Q: The target is a flagellar protein from Bacillaceae, with this sequence: MCVWEQFLTVTKELKHTVEQPVTDQNRAGIIADIQKLLAKRDDLLPHLPQPSRSEQELVRAVGNHDLVINQKMEFLFEGLKRDMRNMKKQKKSKQSYTNPYQSISGYDGMYLDHKK

The starting design, our first reference, is a 64-residue minibinder: SDDENLTPEERAAKRERIKNAKAMVDDDVPSEDSPAGRAFLSQGGDLLIHFKRHRRQSALLSLQ

Backbone model:
């Protein structure tokens, strides 16, 4: 498989990842998968040759996928903002949600992702 | 701990991610001390970094 085909394959996986319906249970996993797929694209980028004429359709397909990926990442971010607002409202009316089940499982990774 | 292992550049990048995540949410976001606030800030920070990384890759591809 040529490098442009490999790049498009990873890009398709990224698009499928961001197109998944987001739930409270899968959001962290989707975010982690996005990181892995972007890292794979970074590994391939320096090895991409000038596209041949037959490879121009692969380049175009990558561009089309990137437009959708950008849009879906924006949806993910807007969804996260809405969930934060709802969580604040929910804390006022439902104290049982103050049980920190979510923080126990994710807190160490949440602010340490940039660690070497 | 995290700060003891970070270069000044890495520590600044970490603060910037948190700052950017906070700037993308209104003033009502839970504090970093709450479990919900920490979960949100981490996920928001990661998404922002992924968004910027993706856009950088797309810009590099347009040079092909």

What site does it occupy?

A: Its second helix lies along a helical surface of the target that mixes hydrophobic and charged side chains. Every structure and outcome here is a computed prediction, untested by experiment.

Q: Binder H50 hydrogen-bonds to the backbone of target I31 and lies against I31, I34, Q35 and L38. Is complex formation favoured or disfavoured by H50W?

A: Disfavoured, in the prediction. No reliable bound arrangement emerges. Tryptophan may be too large for the space histidine occupies.

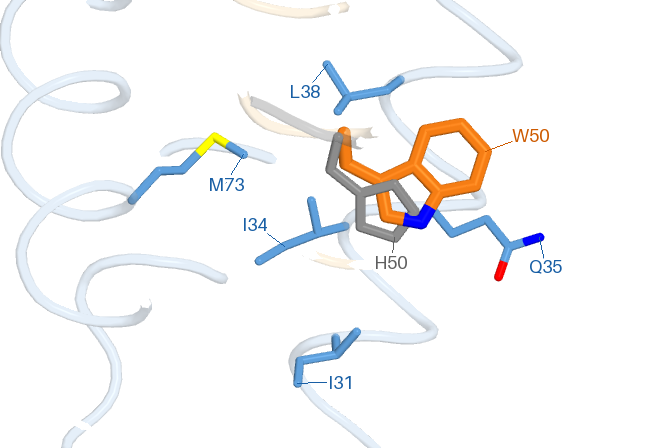
H50W is shown with target I31, I34, Q35 and L38, the old side chain in gray, the new in orange and the target's residues in blue. The close-ups each come from a single predicted structure, whose polar contacts are dashed; some don't hold up in repeat predictions, and the text doesn't count them.

Q: Binder A36 only grazes target M87. True or false: A36E would cost some binding.

A: False; predicted binding is retained. Glutamate rests more fully against M87, without evident benefit, so the reference keeps alanine.

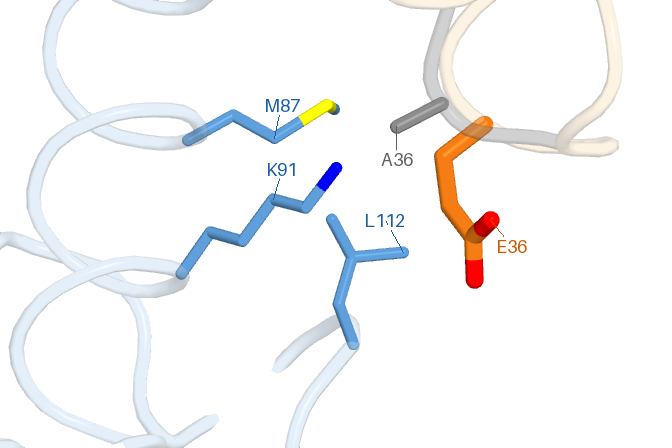
A36E is shown with target M87, K91 and L112.

Q: Binder F40 sits against target L80 and M84. Does F40W weaken or strengthen binding?

A: Neither; computed binding is steady. The larger ring also reaches target R27, D83 and M87, but extra contact alone seems insufficient, and the mutation is set aside.

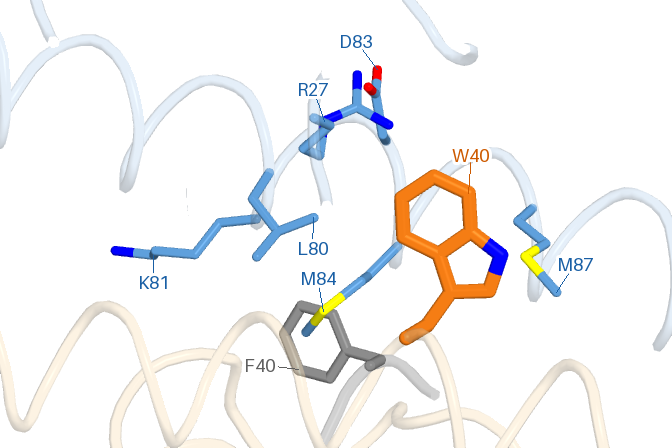
F40W is shown with target R27, L80, D83, M84 and M87.

Q: Binder R56 forms a salt bridge with target D42. How does the R56S design compare with the reference?

A: It is predicted to bind about as well, and the reference stands. Serine makes no lasting target contact. The bridge may be dispensable because binder R53 and Q57 also engage D42.

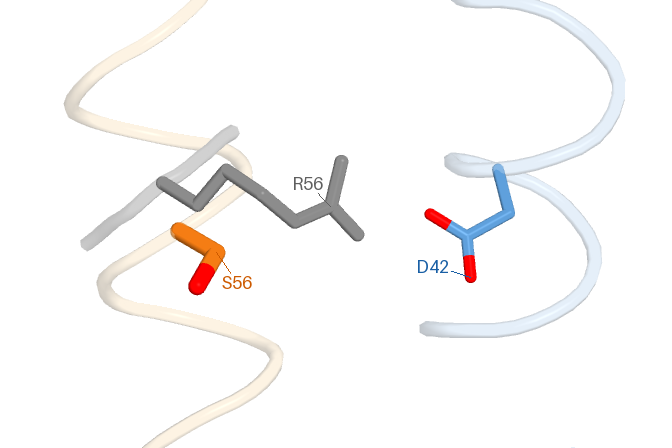
R56S is shown with target D42.

Q: Binder R38, in the second helix, has no stable target contact. Does R38F favour or disfavour complex formation?

A: Neither; modelled formation is unaffected. Phenylalanine finds no steady partner either, which probably explains the indifference. Arginine stays.

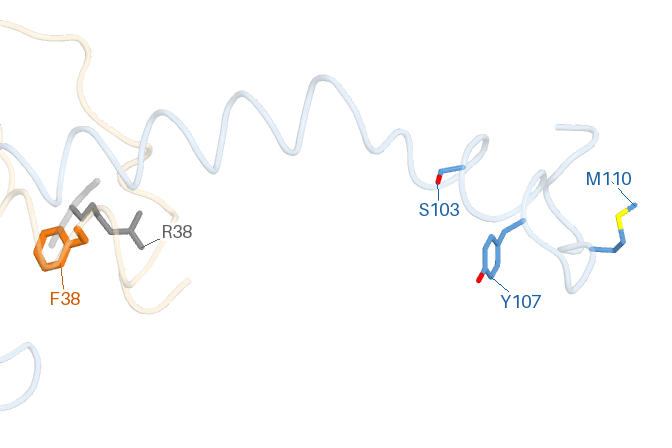
R38F is shown with target S103, Y107 and M110.

Q: Binder L47 nestles among target I31, L76 and F77. True or false: L47Y would cost some binding.

A: True, the prediction is a loss, and the binder can no longer be placed with confidence. This hydrophobic patch probably has trouble accommodating a long, rigid ring with a polar hydroxyl.

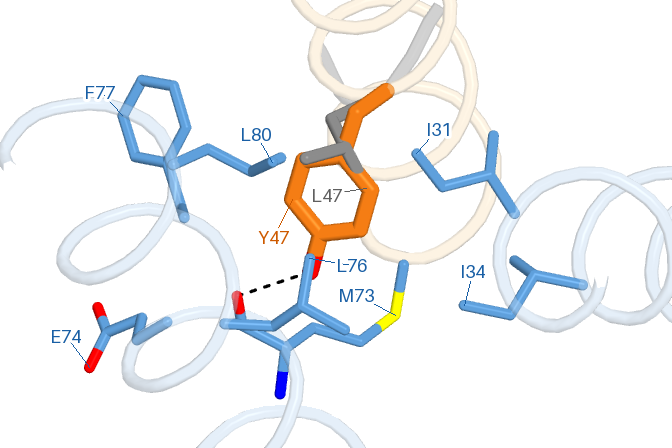
L47Y is shown with target I31, M73, L76, F77 and L80.

Q: Back at binder H50, with its hydrogen bond to the target's I31 backbone, does H50R weaken or strengthen binding?

A: It weakens predicted binding, and leaves no dependable complex to inspect. Arginine and tryptophan both extend farther than histidine, suggesting that this spot prefers a compact side chain.

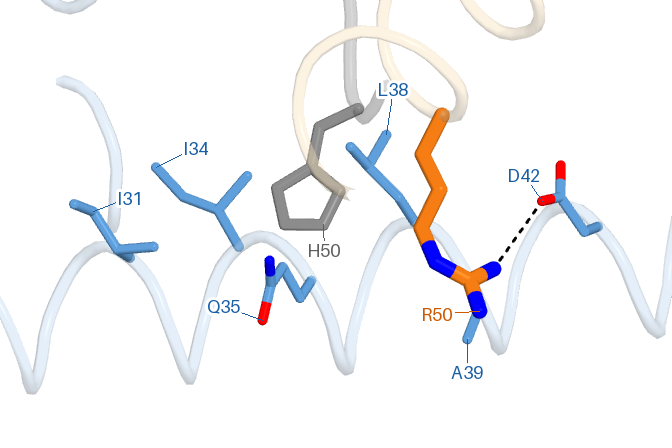
H50R is shown with target I31, I34, Q35 and L38.

Q: Binder P35 makes no lasting target contact, while F40 meets target L80 and M84. How does a design with both P35F and F40V bind?

A: Much as the reference does, by prediction, so neither is kept. F35 remains without a partner, and V40 touches target L80, M84 and M87. Position 40 appears not to need an aromatic ring, though valine is seen only in this pair.

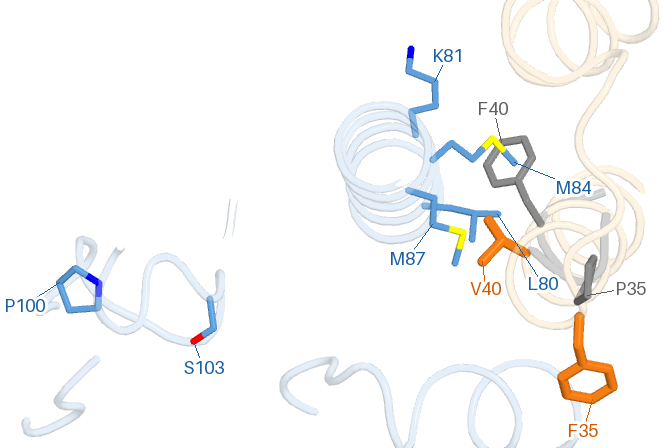
F40V and P35F are shown with target L80, M84, M87, P100 and S103.

Q: Binder R53 leans on target L38 and A39 and forms a salt bridge with D42. Is complex formation favoured or disfavoured by R53I?

A: Neither; it is computed to be about the same, and arginine stays. Isoleucine keeps only the L38 contact. As with binder R56, one bridge to target D42 seems expendable.

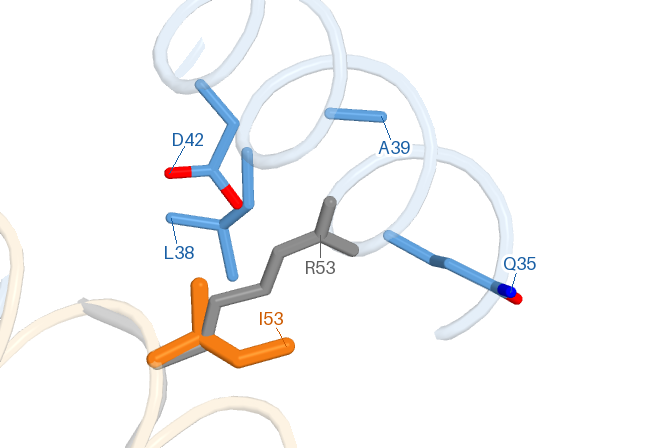
R53I is shown with target Q35, L38, A39 and D42.

Q: The reference still has F40 against target L80 and M84. True or false: F40L would cost some binding.

A: False; the predicted gain is large, and this design becomes the reference. Leucine meets target D83, M84 and M87. Binder Q43 gains a hydrogen bond to target R27, while binder L47 leaves target I31. Leucine's shape may seat the helix better than valine or the aromatic rings do. Tryptophan reaches those same residues, however, so leucine's partners alone don't explain the gain.

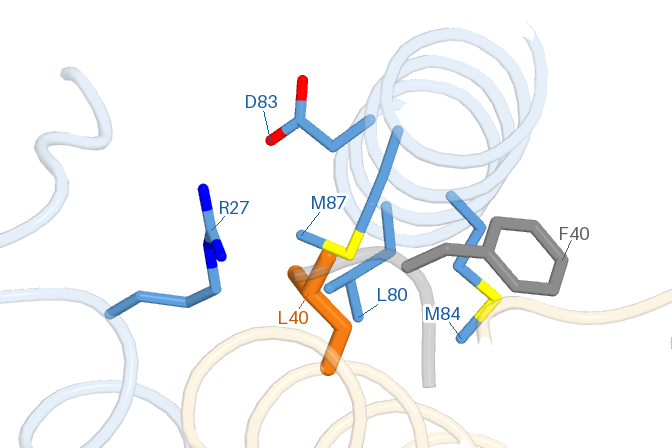
F40L is shown with target R27, L80, D83, M84 and M87, with the old binder laid onto the new pose.

Q: Binder D46 now just brushes target I31, and binder L47 contacts target L76 and F77. Do D46I and L47V together weaken or strengthen binding?

A: They weaken it greatly in the prediction, and both are dropped. I46 and V47 each touch target I31, and V47 also meets L76, F77 and L80. Yet binder Q43 loses its hydrogen bond to target R27, and binder H50 its packing against target I31. The helix may settle less favourably, but neither mutation can be blamed alone.

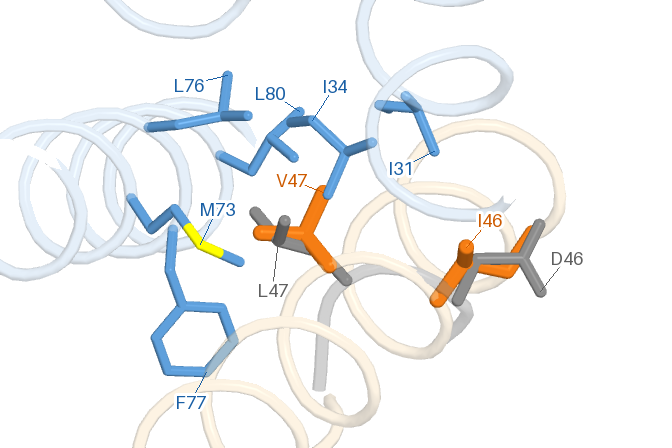
L47V and D46I are shown with target I31, L76, F77 and L80.

Q: Binder S31 lies in a loop, without a steady target partner. How does the S31H design compare?

A: It is expected to bind like the reference, which stays. Histidine gains no lasting contact. Binder Q43 loses its contact with target L80 and its hydrogen bond to R27, suggesting that this bond alone accounts for neither of the preceding large changes.

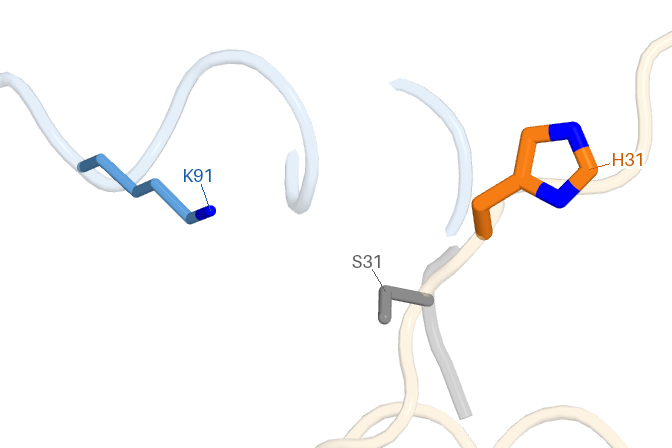
S31H is shown with target K91.

Q: In the same loop, binder D28 rests against target K88. Does D28K favour or disfavour complex formation?

A: Neither; predicted formation is unaffected, and aspartate stays. Lysine only skims K88. The loop may be exposed or flexible enough to tolerate a reversed charge.

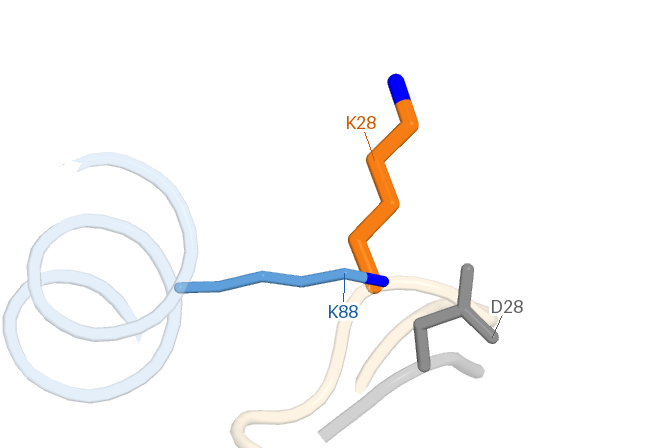
D28K is shown with target K88.

Q: Near the end of the second helix, binder L61 tucks against target W4, F7 and L45. True or false: L61H would cost some binding.

A: True, modelled binding falls, so leucine stays. Histidine still meets W4 and F7 but exchanges L45 for target V62. Its polar ring is probably a poorer match for this greasy patch.

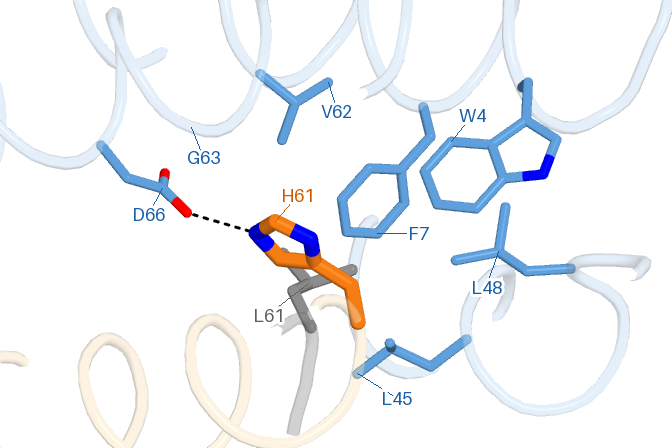
L61H is shown with target W4, F7, L45 and V62.

Q: Binder G44 lightly touches target F77, L80 and M84, and binder F51 lies against target N70, M73 and E74. Do G44A and F51L together weaken or strengthen binding?

A: They strengthen predicted binding, and both enter the reference. A44 has the same faint contacts, while L51 keeps M73 and E74 but leaves N70. Alanine may stabilise the helix relative to glycine, or leucine may fit more easily; their contributions can't be separated.

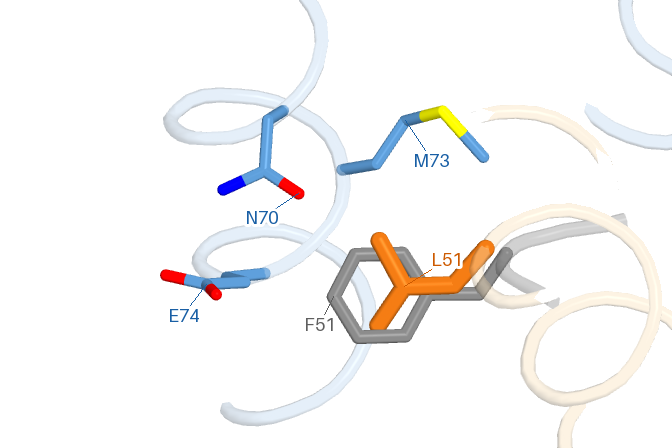
F51L is shown with target N70, M73 and E74.

Q: Binder I49 is in the second helix but has no steady hold on the target. How does the I49Y design bind?

A: More tightly than the reference, by prediction, so it takes over. Tyrosine makes no lasting target contact either, and binder H50 loses its hydrogen bond to the target's I31 backbone. The contacts don't explain this improvement.

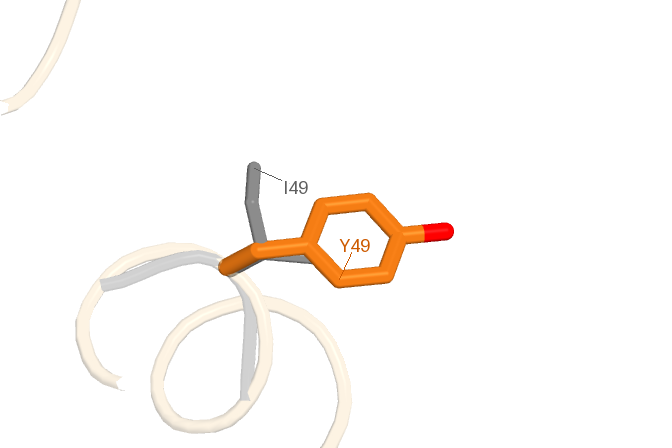
I49Y is shown with no target residue near enough to be drawn.

Q: Which design ranks highest overall?

A: The one carrying F40L, G44A, I49Y and F51L, which ranks far above the start and has a confidently predicted interface: SDDENLTPEERAAKRERIKNAKAMVDDDVPSEDSPAGRALLSQAGDLLYHLKRHRRQSALLSLQ

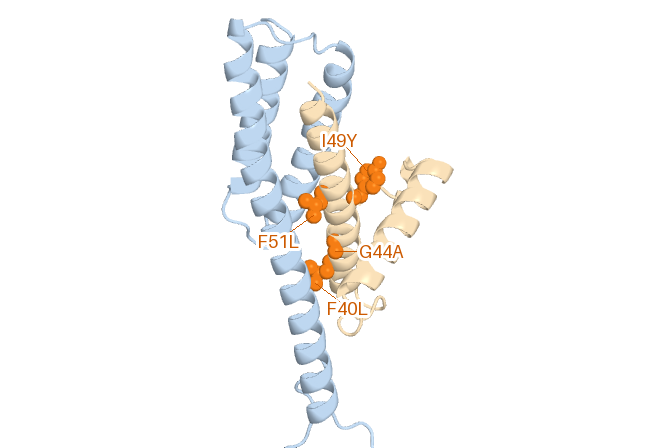
The whole final complex is shown with the target in pale blue, the binder in pale orange and the side chains that differ from the start as orange spheres.

Q: What does this target want from a binder?

A: The predictions favour a helix that presents leucines to the target's hydrophobic patches. Binder L40 meets target M84 and M87, L47 meets target L76, F77 and L80, L51 meets target M73, and L61 meets target W4, F7 and L45. Leucine at 40 gives the clearest single gain. Alanine at 44 and leucine at 51 are favoured as a pair, and tyrosine at 49 helps for no visible reason.

Polar residues complete the modelled interface. Binder H50 fits against target I34, Q35 and L38. Binder H54 and S58 hydrogen-bond to target D66, and binder Q57 to target R41 and D42, although no design varies those three. Either salt bridge to D42, from binder R53 or R56, can go individually, and the loop mutations at 28 and 31 make little difference.

The predictions disfavour tryptophan or arginine at binder position 50, tyrosine at 47, histidine at 61, and D46I combined with L47V. On this surface, a side chain's shape and polarity appear to matter more than how many target residues it reaches.